# Mutations in a minibinder against dUTPase

The binder covered a largely hydrophobic patch of β-strands and adjoining loops on deoxyuridine 5'-triphosphate nucleotidohydrolase (dUTPase). All structures and binding outcomes here were computed, with no experimental support.

Target sequence: TWQHRAAPTTQKAVSPQKRCKSDAVDGHEDLKVLKFAKLTENATTPSRGSNRAAGFDLYSAYDCSIGPMDKALVKTDIQIAVPHGYYGRVGERDSSLGSPGVVDEDYRGNLGVVLFNFNKEPFEVKKGDRIAQLICERIYYPELQELQTLDETERGAGGFGSTGTN

Starting binder, 64 residues: DKDEWIPAVLLFLNARNLNIYAFVKGDIMRVKPIRKDKKVEEIFKNWEEITVEEFFERMKKVLQ

The two are predicted to dock like this:
Amino acid sequence: TWQHRAAPTTQKAVSPQKRCKSDAVDGHEDLKVLKFAKLTENATTPSRGSNRAAGFDLYSAYDCSIGPMDKALVKTDIQIAVPHGYYGRVGERDSSLGSPGVVDEDYRGNLGVVLFNFNKEPFEVKKGDRIAQLICERIYYPELQELQTLDETERGAGGFGSTGTN
Amino acid sequence: DKDEWIPAVLLFLNARNLNIYAFVKGDIMRVKPIRKDKKVEEIFKNWEEITVEEFFERMKKVLQ
Repeated sequence: TWQHRAAPTTQKAVSPQKRCKSDAVDGHEDLKVLKFAKLTENATTPSRGSNRAAGFDLYSAYDCSIGPMDKALVKTDIQIAVPHGYYGRVGERDSSLGSPGVVDEDYRGNLGVVLFNFNKEPFEVKKGDRIAQLICERIYYPELQELQTLDETERGAGGFGSTGTN
Repeated sequence: DKDEWIPAVLLFLNARNLNIYAFVKGDIMRVKPIRKDKKVEEIFKNWEEITVEEFFERMKKVLQ
């Protein structure tokens, strides 16, 4: 049975019920706004580097030194409210391939990342340094429907242009 | 916190890009290759749950 094995990669408790539409109160603002709050005066406001930046830069709230071949948890001291219908990803600033961290729309914790220093010298993080980026991605929460079979497509099951595999 | 999976960001001088997902909870990591990368495949074949210590040991092989 499945209970004795490690769970899938993302164990964050994500409730599909959170997808349900509430009343249409202020719906237009919720869809286009990433809300945030500073948890301490040490926080730096997230920002985009340009109009076309995939996400918002996140900044360290504190100074720290990360020794060679060591790691440290670095907090931003911000919390966010990802807009309804989106989820957030936190990762390296210049990589569109992705962030390992998923931030669900109901997460209100102090955003942070664990920085791994693979250099031979200490890596110095200063308060206000850019340490990661947050990308909000729109998703759709479809209902699951089981069918006996599926319709055919031009590409079929093989992906080689074959049809009629079903 | 130690009860949450927190994203890991890998810092390399000279901008090495390794195509892996990594999360940390306490002293445990979950690591998965994003796509085929010869260096990464020598270290991680699929998602794995390993200690931070073991993660560093495996990464030393890639960096050397």

The binder's first strand paired through backbone hydrogen bonds with target Val114, Phe116 and Phe118. Its second helix lay across the two phenylalanines and reached target Met69 and Lys71, while its second strand met the region around target Pro100. Each variant added binder mutations to the baseline, the best design so far.

1. R30T and W47Y changed a third-strand arginine and a loop tryptophan, neither in steady contact with the target. The predicted effect was negative. The replacements made no steady contacts either, and although binder Tyr21 lost target Ser99, the interface offered no clear explanation.

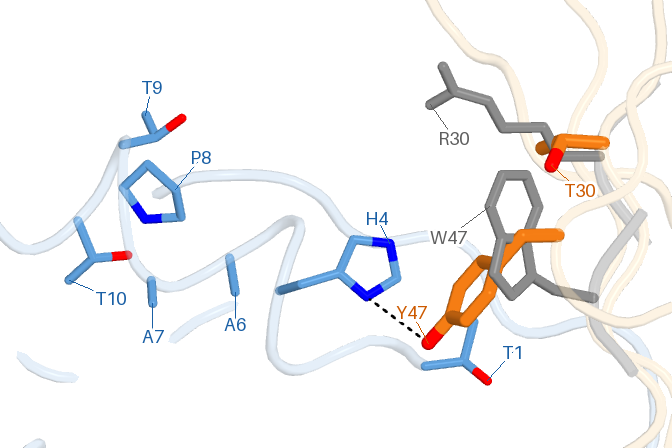
R30T and W47Y with target Thr1, His4 and Pro8; old side chains are gray, new ones orange and target residues blue. The close-ups each come from a single predicted structure, whose polar contacts are dashed; the text counts only contacts that most of the models share.

2. F56H replaced a second-helix phenylalanine that rested against target Met69, Asp70, Phe116 and Phe118. It was predicted to impair binding. Histidine kept both aromatic neighbors and hydrogen-bonded to the Met69 backbone, but that apparently did not repay the lost packing against Met69 and Asp70.

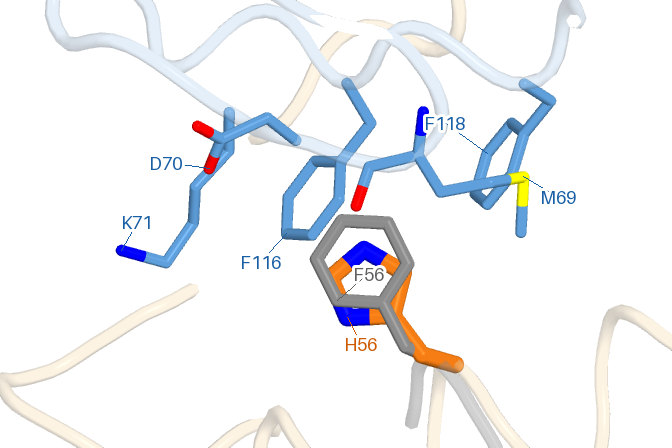
F56H with target Met69, Asp70, Phe116 and Phe118.

3. F12L altered a loop residue touching target Phe118. Predicted binding was essentially unchanged, and the baseline stayed. Leucine reached the same ring, suggesting that this contact did not require an aromatic side chain.

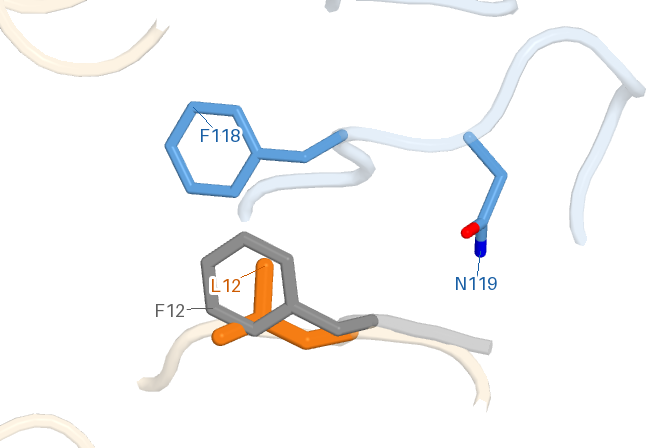
F12L with target Phe118 and Asn119.

4. L10F changed a first-strand leucine lying against target Phe116 and Phe118. The mutation was computed to be favorable and entered the baseline. Phenylalanine kept both contacts and gained a backbone hydrogen bond to target Glu92, while binder Leu13 lost its bond to target Asn119. A broader hydrophobic face probably fitted the two target rings better.

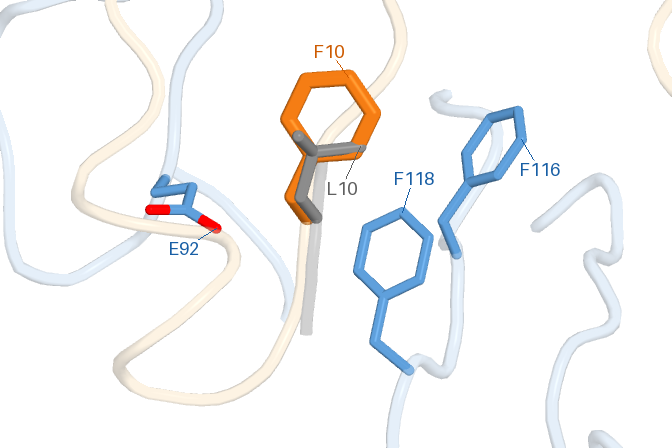
L10F with target Glu92, Phe116 and Phe118.

5. F10H and V24W changed that new phenylalanine together with a second-strand valine touching target Val114 and Phe116. The predicted effect was strongly negative. No reliable binding arrangement emerged, so added polarity at one site and crowding at the other remained only possible causes.

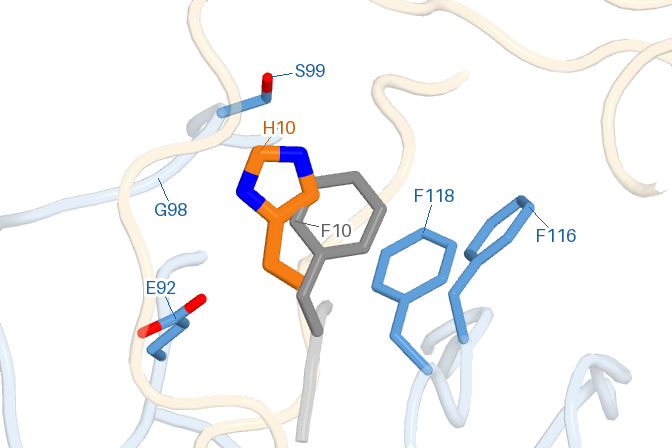
F10H with target Glu92, Gly98, Ser99, Phe116 and Phe118.

6. F10H alone replaced the ring that spanned target Phe116 and Phe118. This variant was predicted to bind much more weakly. Histidine hydrogen-bonded to target Glu92 and still met Phe118, but lost Phe116. A polar ring seemed poorly suited to this hydrophobic spot, and the large penalty did not need V24W.

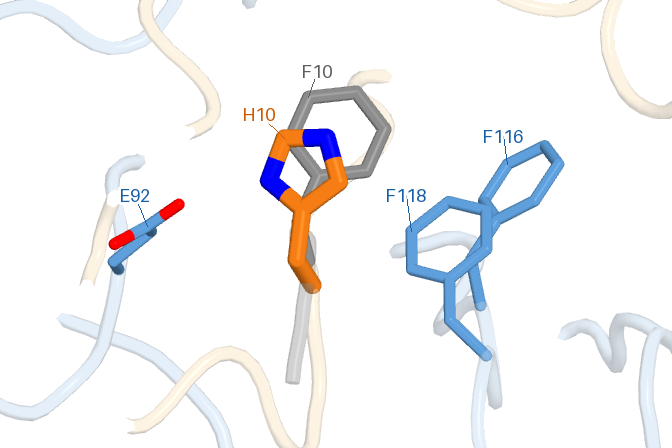
F10H with target Glu92, Phe116 and Phe118.

7. L11A shortened a first-strand leucine contacting target Leu115, Phe116 and Phe123, and M29F replaced a third-strand methionine beside Phe116. The pair was computed to be highly unfavorable. The binder could not be placed with confidence. Lost leucine packing or an ill-fitting ring might have been responsible, but the two were not separated.

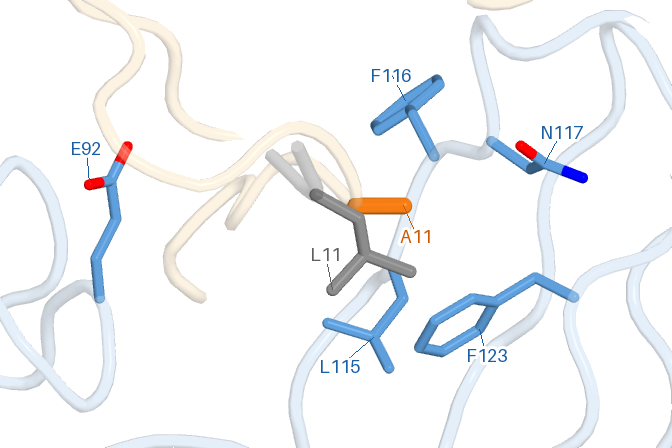
L11A with target Leu115, Phe116 and Phe123.

8. V24L added one carbon to the valine seated on target Val114 and Phe116. It was predicted to impair binding severely. Leucine kept Val114 and reached target Lys71 but lost Phe116, suggesting that compact, β-branched valine fitted where a longer chain could not.

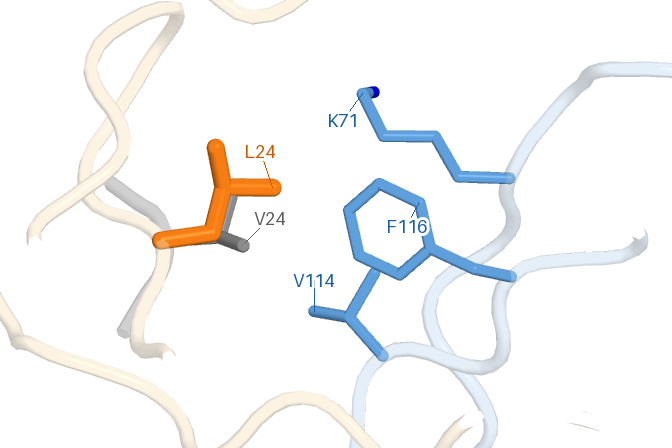
V24L with target Lys71, Val114 and Phe116.

9. F23L and V24R changed second-strand neighbors, the first touching target Ser99 in this baseline and the second Val114 and Phe116. The predicted effect was strongly negative, and the model gave no trustworthy placement. A long, charged arginine on a hydrophobic patch was a plausible cause, though F23L could have contributed.

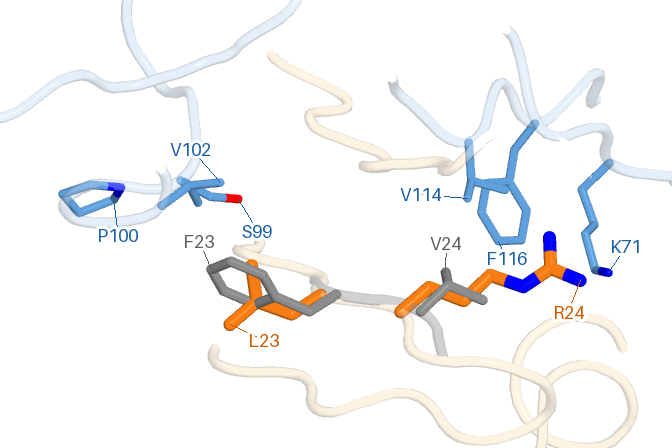
F23L and V24R laid onto the earlier design's pose, with target Ser99, Val114 and Phe116.

10. M59W enlarged a second-helix residue resting on target Phe118. The variant was predicted to bind more weakly. Tryptophan still met Phe118, but the binder shifted, its Leu63 lost that ring, and its Asp27 formed a salt bridge with target Lys71. The bulky indole probably could not fit without moving the binder.

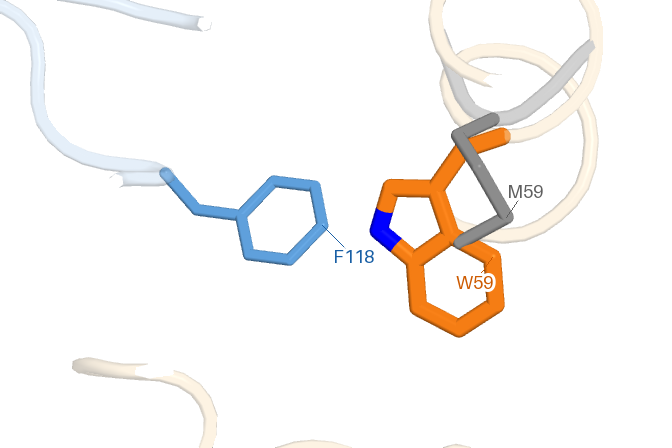
M59W with target Phe118, the old binder laid onto the new pose.

11. E4R reversed the charge of a loop glutamate that lay against target Tyr107 and hydrogen-bonded to it. This was computed to be unfavorable. Arginine preserved both interactions, and elsewhere binder Lys60 lost target Met69. The local contacts did not explain the penalty.

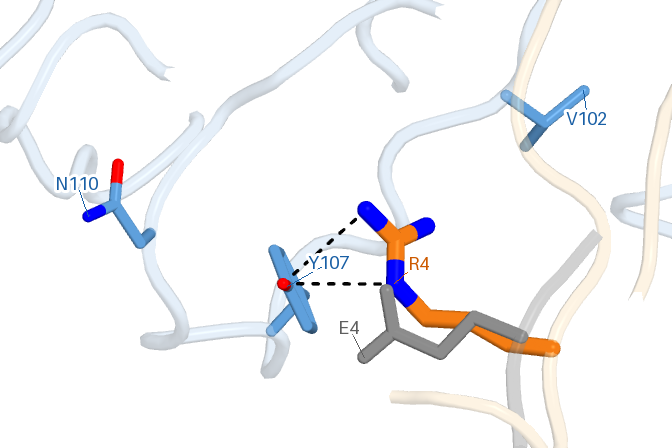
E4R with target Val102, Tyr107 and Asn110, the old binder laid onto the new pose.

12. V9L lengthened a first-strand valine contacting target Glu92, Val113 and Leu115. The predicted effect was neutral, so valine stayed. Leucine preserved those contacts and the strand pairing, and also reached target Gly91 and Ala132. There seemed to be room here, but little benefit from filling it.

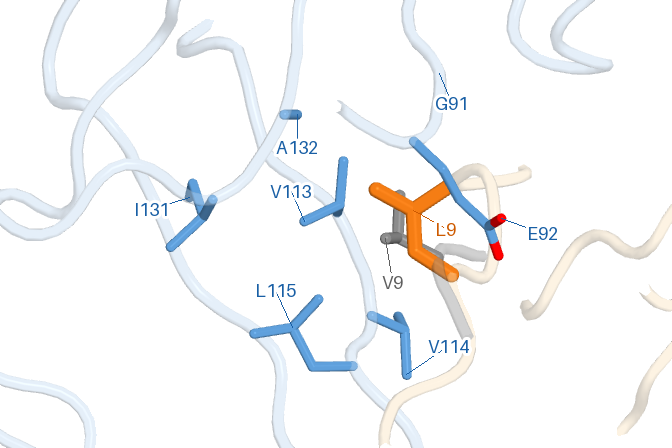
V9L with target Gly91, Glu92, Val113, Leu115 and Ala132.

13. E4Y and V24M replaced the glutamate bonded to target Tyr107 and the valine on Val114 and Phe116. Together they were predicted to impair binding. Tyrosine touched Tyr107 without the hydrogen bond, and methionine, like leucine before it, traded Phe116 for target Lys71. Binder Lys60 also lost target Met69. Either mutation could have been costly.

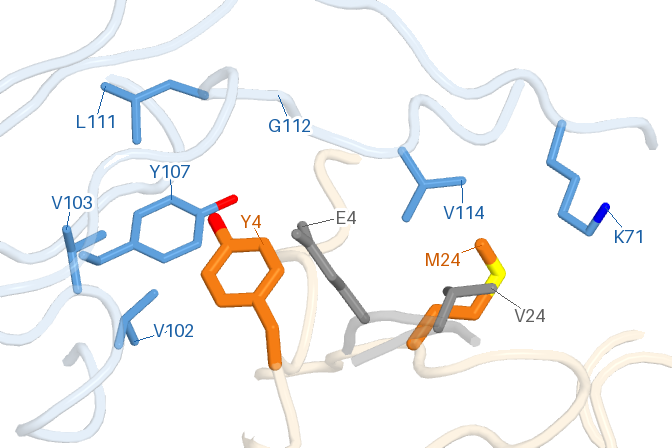
V24M and E4Y with target Lys71, Tyr107 and Val114.

14. F23E and L63A replaced the second-strand ring beside target Ser99 and a second-helix leucine touching Phe118. The variant was predicted to bind more tightly and became the baseline. Glutamate only grazed target Pro100, Gly101 and Val102, and alanine made no lasting contact. The contacts did not explain the gain, though a polar residue may have suited the lightly engaged position 23.

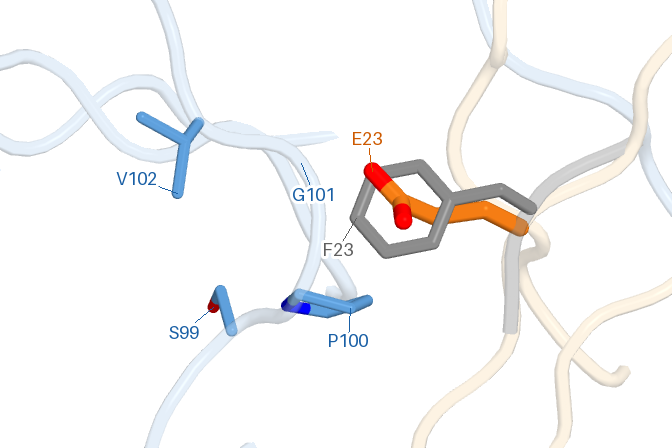
F23E with target Ser99, Pro100, Gly101 and Val102.

15. N14D and A63L changed a loop asparagine and the new alanine, neither steadily touching the target. Computed binding was about the same, and neither mutation was kept. Aspartate made no steady contact, while leucine regained target Phe118. Binder Leu13 lost Phe118, Leu11 gained packing against target Phe116, and Tyr21 bonded to the target Gly101 backbone. This hinted that F23E had driven the preceding gain, although N14D clouded the comparison.

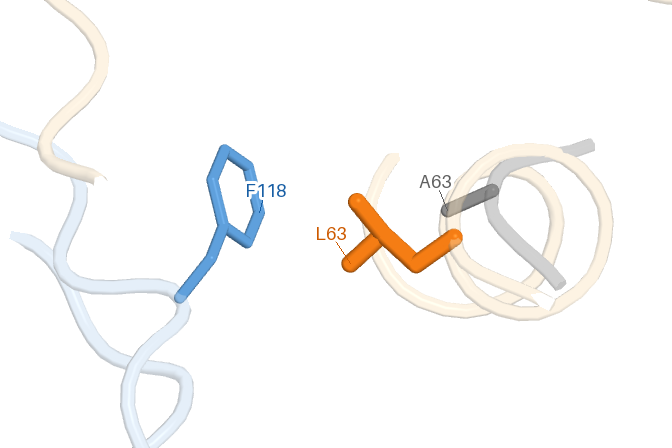
A63L with target Phe118.

16. F10L and E23F restored two starting residues, replacing the ring on target Phe116 and Phe118 and the glutamate near Pro100. The predicted effect was strongly negative. Leucine touched both target rings but lacked the backbone bond to Glu92, and phenylalanine met target Gly101. This agreed with the earlier gains without dividing the credit between the two positions.

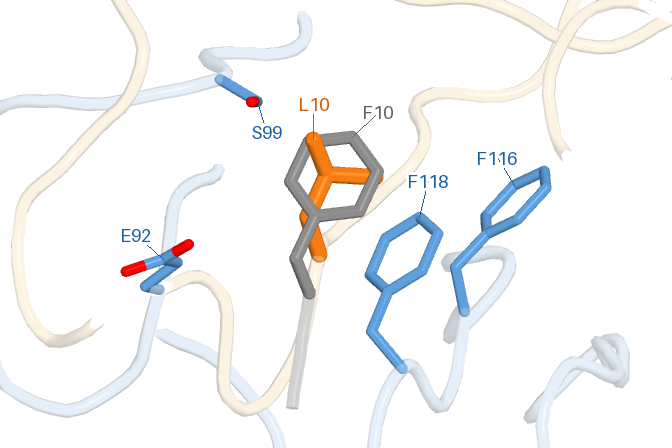
F10L with target Glu92, Ser99, Phe116 and Phe118.

17. I6R replaced a first-strand isoleucine on target Leu73, Val113 and Val114, and N17T changed a loop residue with no steady contact. The pair was computed to be unfavorable. Arginine bonded to the target Asn110 backbone but lost Val113 and approached Lys75, while threonine reached target Leu97. Contacts around binder Phe12 and Leu13 also rearranged. Repulsion from Lys75 was a plausible cause, though I6R was not tried alone.

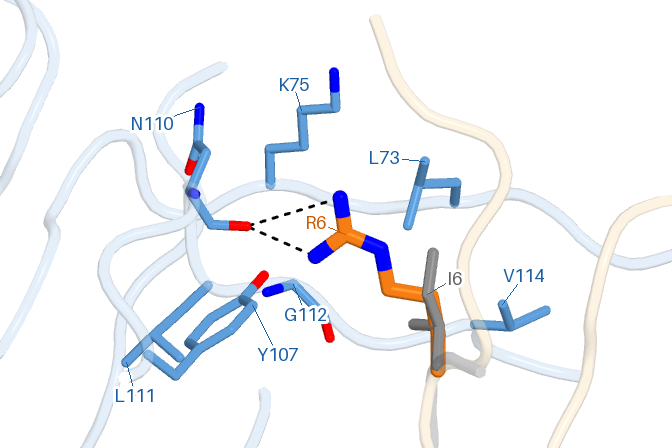
I6R with target Leu73, Lys75, Asn110 and Val114.

The best design was variant 14, carrying L10F, F23E and L63A. Its interface was modelled with confidence, and it was predicted to bind much more tightly than the starting binder.

Final sequence: DKDEWIPAVFLFLNARNLNIYAEVKGDIMRVKPIRKDKKVEEIFKNWEEITVEEFFERMKKVAQ

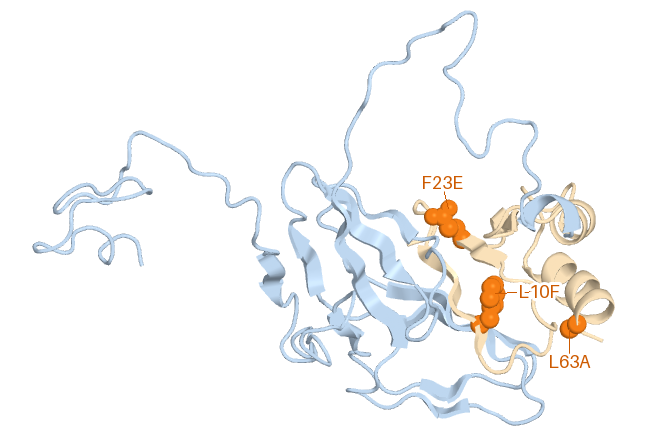
The final complex, with the target pale blue, the binder pale orange and the L10F, F23E and L63A side chains as orange spheres.

Overall, the predictions favored a binder that paired its Pro7, Val9 and Leu11 backbone with target Val114, Phe116 and Phe118, then surrounded the two target rings with well-fitted hydrophobic side chains. On the binder, phenylalanine did best at position 10, compact valine at 24, phenylalanine at 56 and flexible methionine at 59. Glu4 was preferred beside target Tyr107. Binder Ile6, Leu11 and Met29 also looked worth keeping, though that evidence came only from paired mutations.

Binder positions 9 and 12 tolerated leucine, position 63 appeared to accept alanine or leucine, and position 23 probably preferred glutamate to phenylalanine. The predictions argued against histidine facing the target's aromatic pair, longer side chains at 24 and tryptophan at 59, and more tentatively against positive charge near target Lys75. Variants that gained a hydrogen bond or salt bridge while disturbing the packing of the second helix still fared worse.